# A minibinder for an Actinomycetota nucleotidyl transferase domain

The target is a polymerase nucleotidyl transferase domain-containing protein from Actinomycetota.

Target sequence: MAAPSSASELATIARKTDADVREARARLVSAVRAAHRAGMTQTEIATQIGRSQPEVSRLLHFHGTTPLARCLRARRAEVTKCIKEAGGSNVRVFGSVATGKDHQDSDIDLLFQMDHPMSLMELERLEARLETILGTSVDLVPDSAVAPYMRDRVLREAVPL

Starting binder, 65 residues: MRAEEFKRFLRRIARENPGEREAAERLLRHADRQEAAGMERLGVSEEEVMRYFKLDPREFLEALR

The predicted pose of the binder on its target:
Amino acid sequence: MAAPSSASELATIARKTDADVREARARLVSAVRAAHRAGMTQTEIATQIGRSQPEVSRLLHFHGTTPLARCLRARRAEVTKCIKEAGGSNVRVFGSVATGKDHQDSDIDLLFQMDHPMSLMELERLEARLETILGTSVDLVPDSAVAPYMRDRVLREAVPL
Amino acid sequence: MRAEEFKRFLRRIARENPGEREAAERLLRHADRQEAAGMERLGVSEEEVMRYFKLDPREFLEALR
């Protein structure tokens, strides 16, 4: 039968189609990120995939779609500003939110670069402020505090906010 | 401060001061992380700790014991 025979079948087709689109987009994003890590410029990537440089930039930045990821994206400017004012930069998302495997009780894992030394007290204070901004648990990790045995995985997962 | 001293202090604060528990637990997580990254001394001074937790020197020294 070429057409669905019930509303339930139509809903199933819609869910399957949505999943296929998400998977296809994930493949493109993964390839674009891998090319960028290998040294290809955003302009070169744009040429190769037939897209604009601003679109490539958006593919390279965090664009997760889970509820928690949407919360983070809605506050992107505020989070970035808060970290910059504290002397940090290069804010990235890692962990389950970055990989799309988060659930309602997940922490938001953020990685950042200290442009100036921060004490543990300053780091704790910054993390608490981010939790207020985001309304959920935040695990704020400076680059320098990533243990050597975790570094490759964390940096591979990390996606610019 | 030495990581062992600071963590012992934080555990005591978390146990004895419910209002400071969340802050102490966050600090413990960050201290553990810095140790795992190979740091023997944490990026925090005794003066800063006393100021943050509103302790005088006598109270601070007793919390370290």

The site centres on a target helix that presents hydrophobic L120, M121 and L123 alongside acidic E124, E127 and E131. A loop, P117 to S119, leads into this helix. Nearby lie a strand bearing D139 and V141 and a helical stretch bearing S144 and A145. Throughout, residues numbered above 100 belong to the target and the rest to the binder.

The starting binder meets the acidic residues with R26, R29 and R33 from its second helix. Side chains including F6, L27, L42 and Y52 gather around the target's L120 and M121.

All structures and binding outcomes described here are computed predictions, not measurements. Each round applies its edits to the parent, the best design so far, and is judged against it.

## Round 1: A37Y

Taken on its own, A37Y appears to disfavor predicted binding strongly. In the parent, this helix 2 alanine rests against the target's A145; with tyrosine, no reliable bound arrangement emerges. A plausible inference is that a space suited to a methyl group cannot take an aromatic ring.

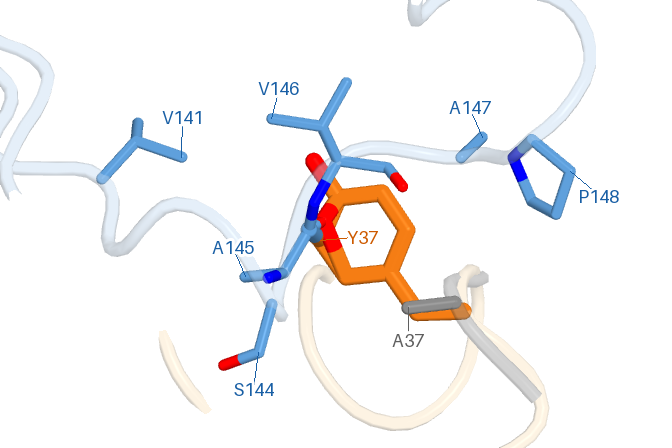
A37Y near target V141 and S144 to P148, with the old side chain gray, the new one orange and target residues blue. Each close-up shows one of several predicted models, with close polar atoms joined by dashes; a bond that most other predictions lack is treated as absent in the text.

## Round 2: E48Y

Predicted affinity after E48Y is greatly reduced. From helix 3, E48 hydrogen-bonds to the target's S119 and lies against M121. The variant cannot be placed with confidence, so the cause is uncertain, but tyrosine probably cannot put a hydrogen-bond acceptor where the carboxylate sits.

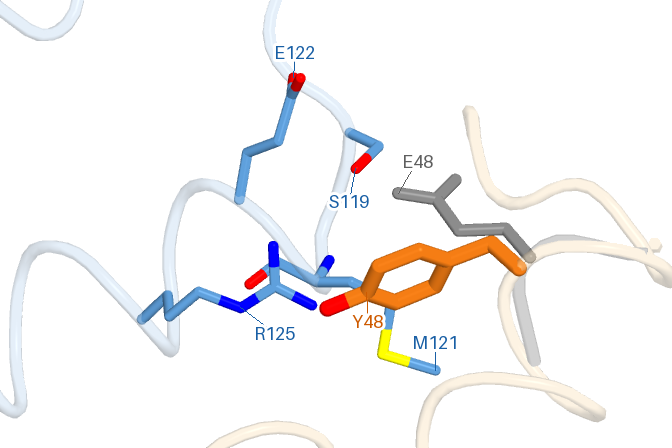
E48Y laid onto the parent's pose, beside target S119, M121, E122 and R125.

## Round 3: F6Q

F6Q sharply weakens modelled binding. The helix 1 phenylalanine covers target L120 and M121, whereas glutamine only grazes L120. The effect spreads: binder L42 leaves L120, and the hydrogen bonds from G43 to L120 and from E48 to S119 disappear. The nonpolar ring may therefore help seat the surrounding interface.

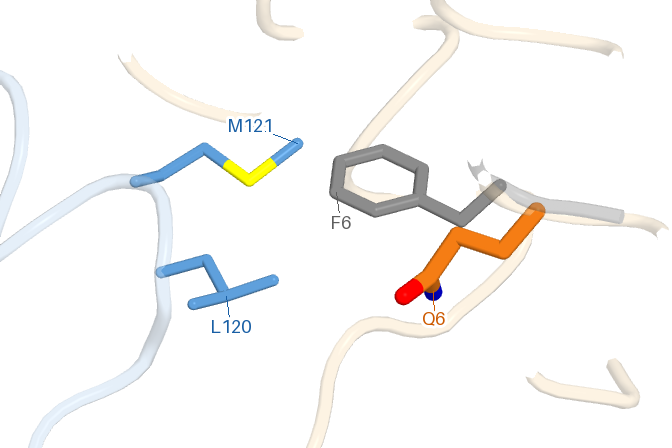
F6Q beside target L120 and M121.

## Round 4: F6I+Y52R

With F6I+Y52R, the binder's predicted hold loosens greatly. Two rings that meet target M121 are removed, and Y52, in helix 3, also normally lies against R125 and hydrogen-bonds to E124. Isoleucine offers less surface than phenylalanine, and arginine could be repelled by R125. No dependable complex is obtained, and the two effects cannot be separated.

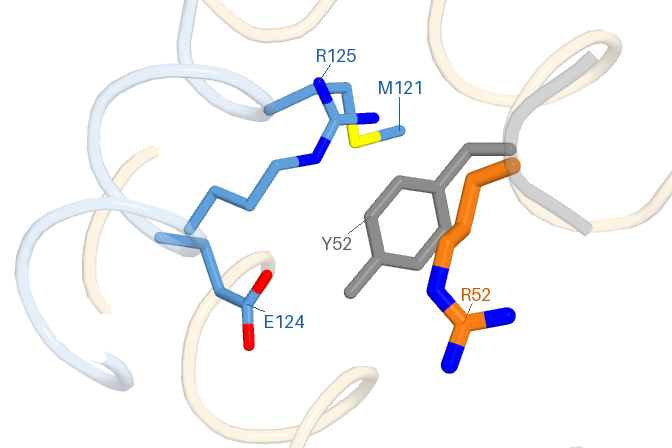
Y52R laid onto the parent's pose, with target M121, E124 and R125.

## Round 5: H30M+G43N

It seems that H30M+G43N, placed in the parent, is favorable to predicted binding. In helix 2, H30 touches target L123 and hydrogen-bonds to E127. Methionine gives up that bond but lies along L123, E124 and E127. Even glutamates offer nonpolar methylene groups, which a flexible side chain can follow.

In the loop after helix 2, N43 keeps glycine's main-chain hydrogen bond with target L120, adds one to the backbone of M118 and contacts S119. Either edit, or both, could account for the gain. Both are carried forward in the new parent.

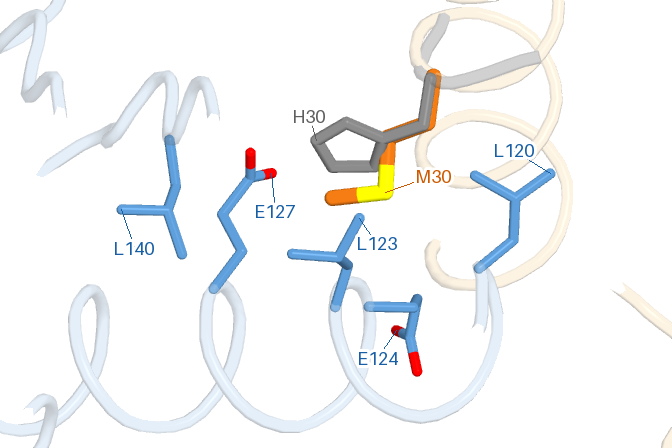
H30M among target L120, L123, E124, E127 and L140.

## Round 6: F6V+L27R

Consider F6V+L27R: it badly hurts predicted binding. In the parent, F6 touches target L120, while L27 in helix 2 meets L120, M121 and E124. The variant finds no well-defined position on the target. Shrinking one hydrophobic side chain and putting a charge on the other probably disrupts the nonpolar cluster, though their shares are unknown.

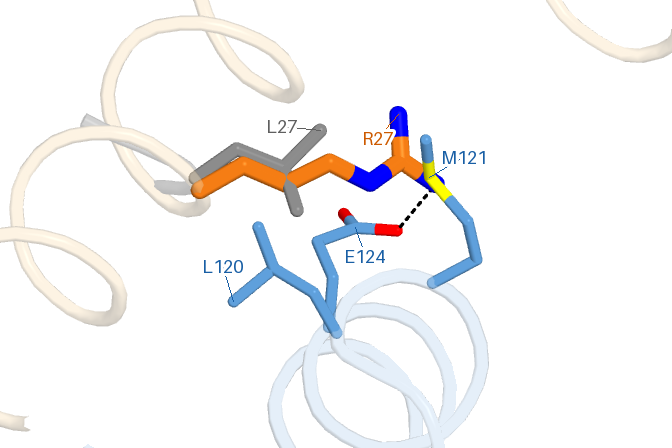
L27R beside target L120, M121 and E124.

## Round 7: M39R

Taken on its own, M39R appears to favor binding in the prediction. The loop methionine only brushes target S144, but arginine settles against it and hydrogen-bonds to its backbone. A long side chain tipped with donors is well suited to reaching a main-chain carbonyl, and this apparently outweighs the lost contact between binder V44 and L120. The parent now carries H30M+M39R+G43N.

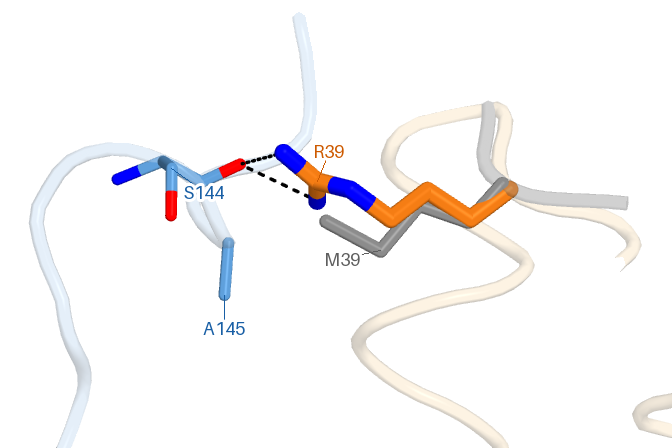
M39R beside target S144 and A145.

## Round 8: Y52G

Computed affinity after Y52G is greatly reduced. Glycine has neither the ring that lies against target M121 and R125 nor the hydroxyl that can bond to E124, and no convincing complex results. Its flexibility may also destabilize helix 3, so the loss could involve folding as well as contact.

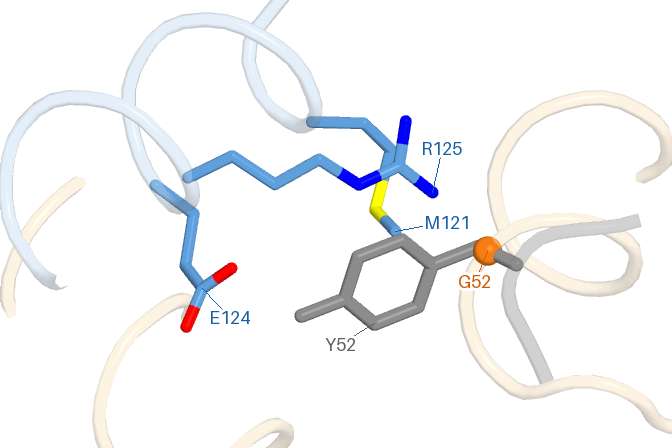
Y52G beside target M121, E124 and R125.

## Round 9: E5D+Y52G

E5D+Y52G severely weakens predicted binding. E5, in helix 1, has no lasting contact with the target, and the variant's placement is again uncertain. Because Y52G alone has a similarly large effect, the missing tyrosine is a sufficient explanation, and little can be learned here about E5D.

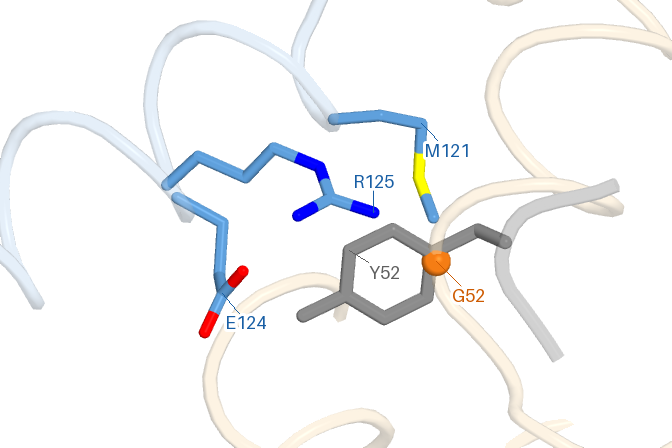
Y52G in the double variant, laid onto the parent's pose near target M121, E124 and R125.

## Round 10: R33L+V44L

With R33L+V44L, the modelled hold on the target loosens markedly. R33 forms a salt bridge with target D139 while lying across V141 and A145; leucine retains only the V141 contact. In the binder's loop, position 44 shifts from M121 to L120, and R39 loses its bond to S144. The missing charge pair is a likely cause, although V44L may contribute.

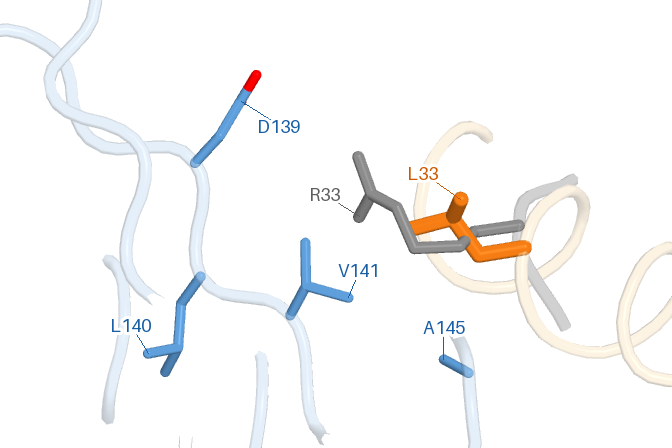
R33L beside target D139, L140, V141 and A145.

## Round 11: M30H+Y52G

Placed in the parent, M30H+Y52G seems highly unfavorable to predicted binding. It restores the starting histidine in place of the methionine that lines target L123, E124 and E127, and again removes the tyrosine. No trustworthy binding geometry is found. Y52G could explain this unaided, so the round does not isolate the value of M30.

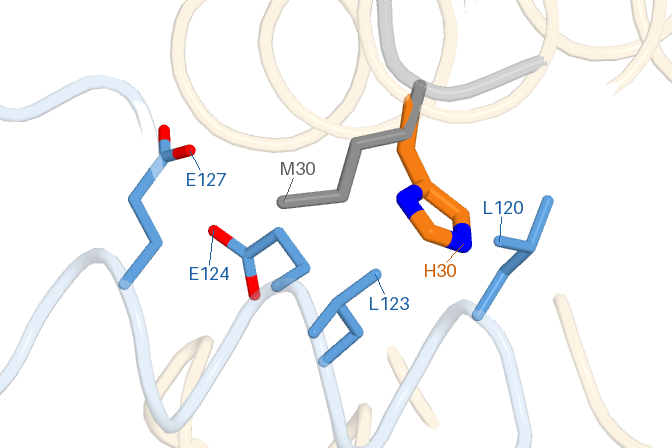
M30H laid onto the parent's pose, with target L120, L123, E124 and E127.

## Round 12: M30R+E48D

Take M30R+E48D: it hurts computed binding severely. R30 looks well accommodated, touching target L120 and L123, pairing with E127 and bonding to the backbone of L140. However, binder R29 loses its own salt bridge to E127, which suggests that the arginines compete. R26 also leaves A128 and L27 leaves L120, although V44 and V49 gain nonpolar contacts.

Meanwhile D48, one methylene shorter than glutamate, no longer hydrogen-bonds to target S119. Either edit may be responsible, and the pair shows how new contacts can come at the expense of existing ones.

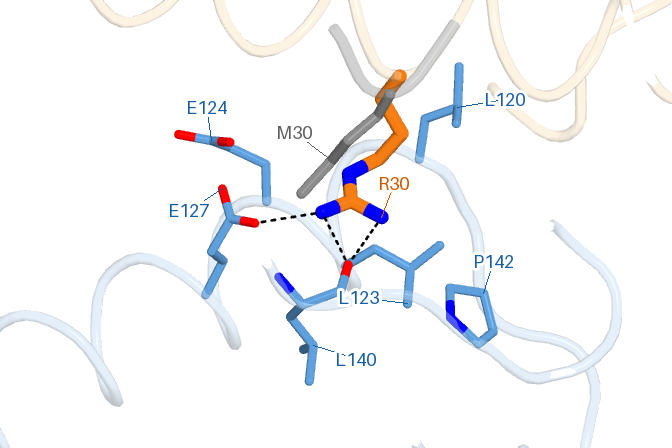
M30R among target L120, L123, E124, E127, L140 and P142.

## Round 13: E5D

Taken on its own, E5D appears neutral for predicted binding. Neither side chain engages the target steadily, and the charge is conserved. This supports reading round 9 as an effect of Y52G. The parent keeps E5.

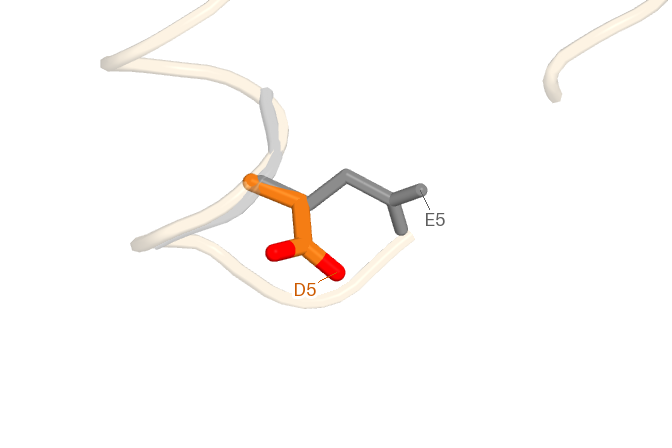
E5D, with no target residue close enough to draw.

## Round 14: R29M

Expected affinity after R29M is much reduced. R29 forms salt bridges with both E127 on the target's helix and D139 on its strand. Methionine makes no persistent contact, and binder R39 loses its bond to S144. Since methionine is also long and flexible, the positive tip is probably what matters between these two acids.

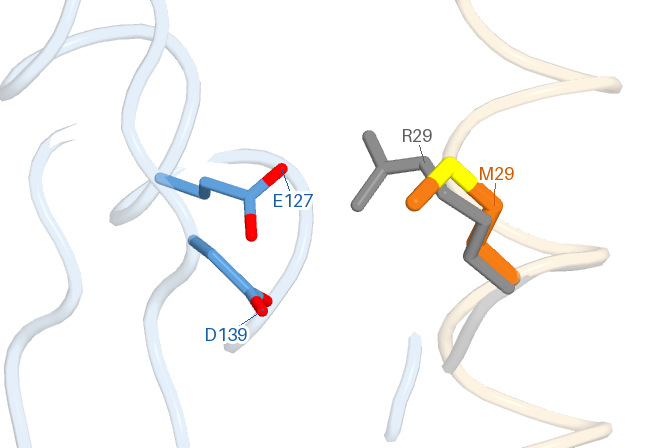
R29M beside target E127 and D139.

## Round 15: N43F

N43F weakens predicted binding. Phenylalanine lies against target P117, M118 and S119 and preserves the main-chain bond with L120, but it cannot make asparagine's hydrogen bond to the M118 backbone. This stretch of target loop seems to reward a polar partner more than added nonpolar surface.

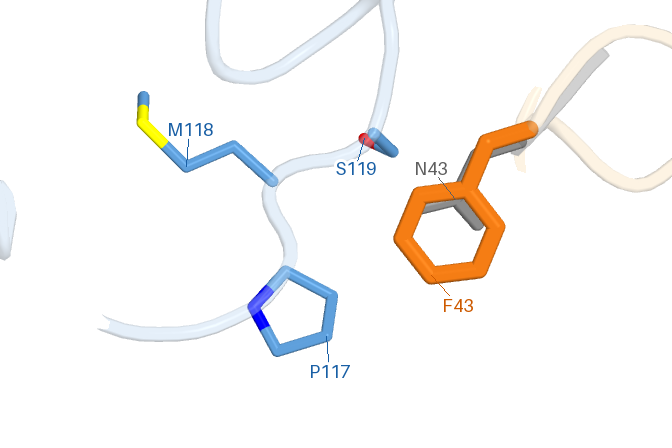
N43F beside target P117, M118 and S119.

## Round 16: M30K+N43L

With M30K+N43L, the binder's computed hold loosens greatly. K30 forms salt bridges with target E124 and E127, but binder R26 loses its packing against E127 and A128 and its bridge to E131. L43 retains only the main-chain bond with L120. Added packing by V44 and Y52 does not compensate.

As in round 12, a positive charge at position 30 accompanies disturbance of a nearby arginine, and again a second edit prevents a firm attribution.

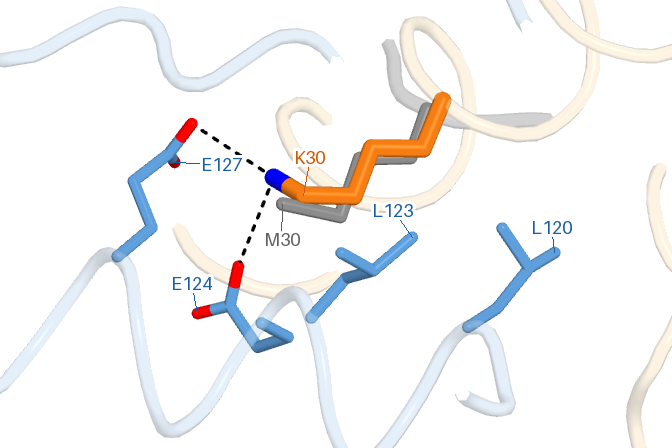
M30K among target L120, L123, E124 and E127.

## Round 17: A63L

It seems that A63L is inconsequential for predicted binding. The position lies in helix 4, away from the target, so the larger side chain adds nothing to the interface. The edit is not retained.

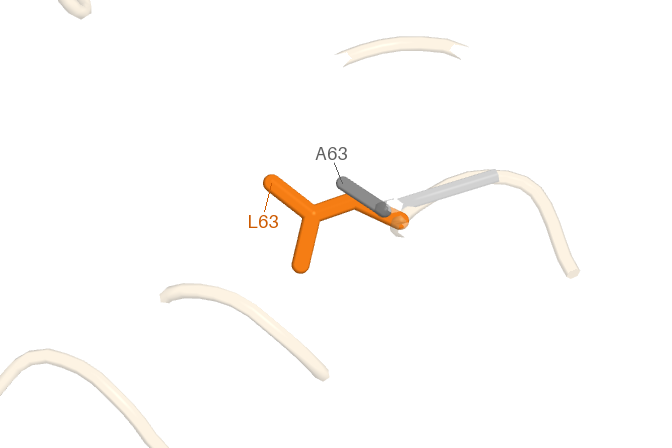
A63L, with no target residue within drawing range.

## Round 18: L42S+E48D

Consider L42S+E48D: it hurts modelled binding. Serine gives up the loop leucine's contact with target L120, while D48 loses the bond to S119 and scarcely reaches M121. Binder R39 and N43 also lose their hydrogen bonds to S144 and M118, respectively. L42 may help position the whole loop, but the pairing leaves that unproven.

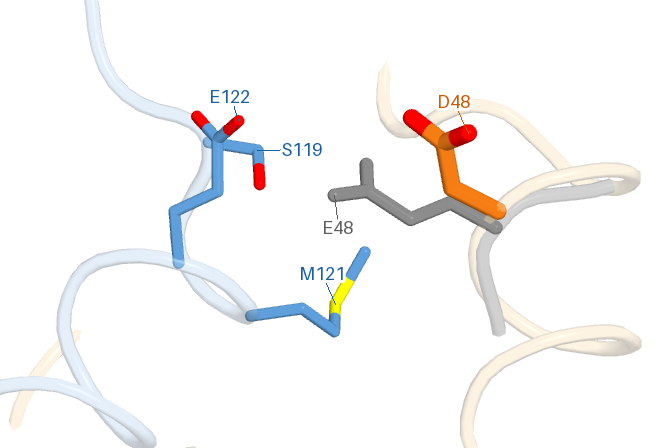
E48D beside target S119, M121 and E122.

## Round 19: L61D

Taken on its own, L61D appears to leave predicted binding about the same. Neither residue at this helix 4 position keeps contact with the target, which probably explains why so large a chemical change is tolerated. The parent is unchanged.

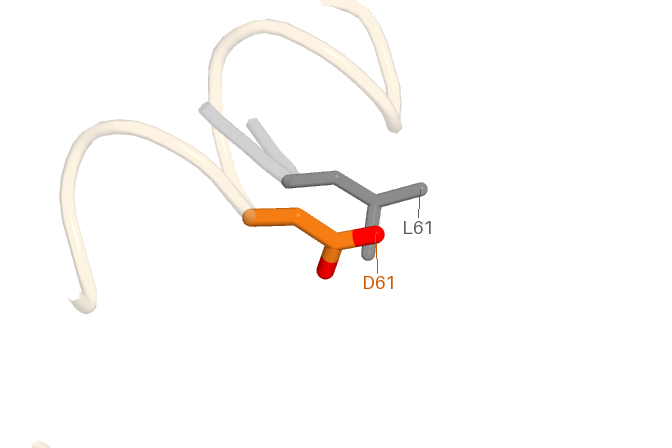
L61D, with no target residue near enough to show.

## The resulting design

The best design is the parent established in round 7, H30M+M39R+G43N. Its predicted binding is far better than that of the starting binder, and its interface is modelled with confidence.

Final sequence: MRAEEFKRFLRRIARENPGEREAAERLLRMADRQEAAGRERLNVSEEEVMRYFKLDPREFLEALR

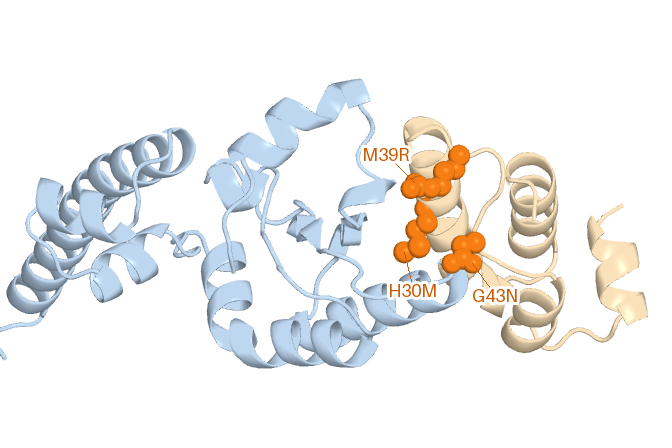
The final complex, with the target pale blue, the binder pale orange and the side chains introduced by H30M+M39R+G43N as orange spheres.

## What this target wants from a binder

The predictions favor a hydrophobic surround for target L120 and M121, built from binder F6, L27, L42, V44 and Y52. The evidence is clearest for the aromatic residues F6 and Y52, each costly to replace alone. Beside this patch, they favor arginines facing the target's acids. R29 has direct support, R33 is supported by a paired edit, and R26 by its contacts only. Among these arginines, position 30 seems best served by uncharged methionine, although it is never varied alone.

Around the edges, the favored side chains make hydrogen bonds with suitable reach: R39 to the backbone of target S144, N43 to the backbone of M118, and E48 to S119. Position 37, facing A145, appears to need a small residue.

The predictions argue against bulky rings at 37, 43 or 48, and against removing the rings at 6 and 52 or the charge at 29. More tentatively, they disfavor shortening E48, making L27 or L42 polar, and adding a positive charge at 30. The edits tried away from the interface, at 5, 61 and 63, offer no predicted gain.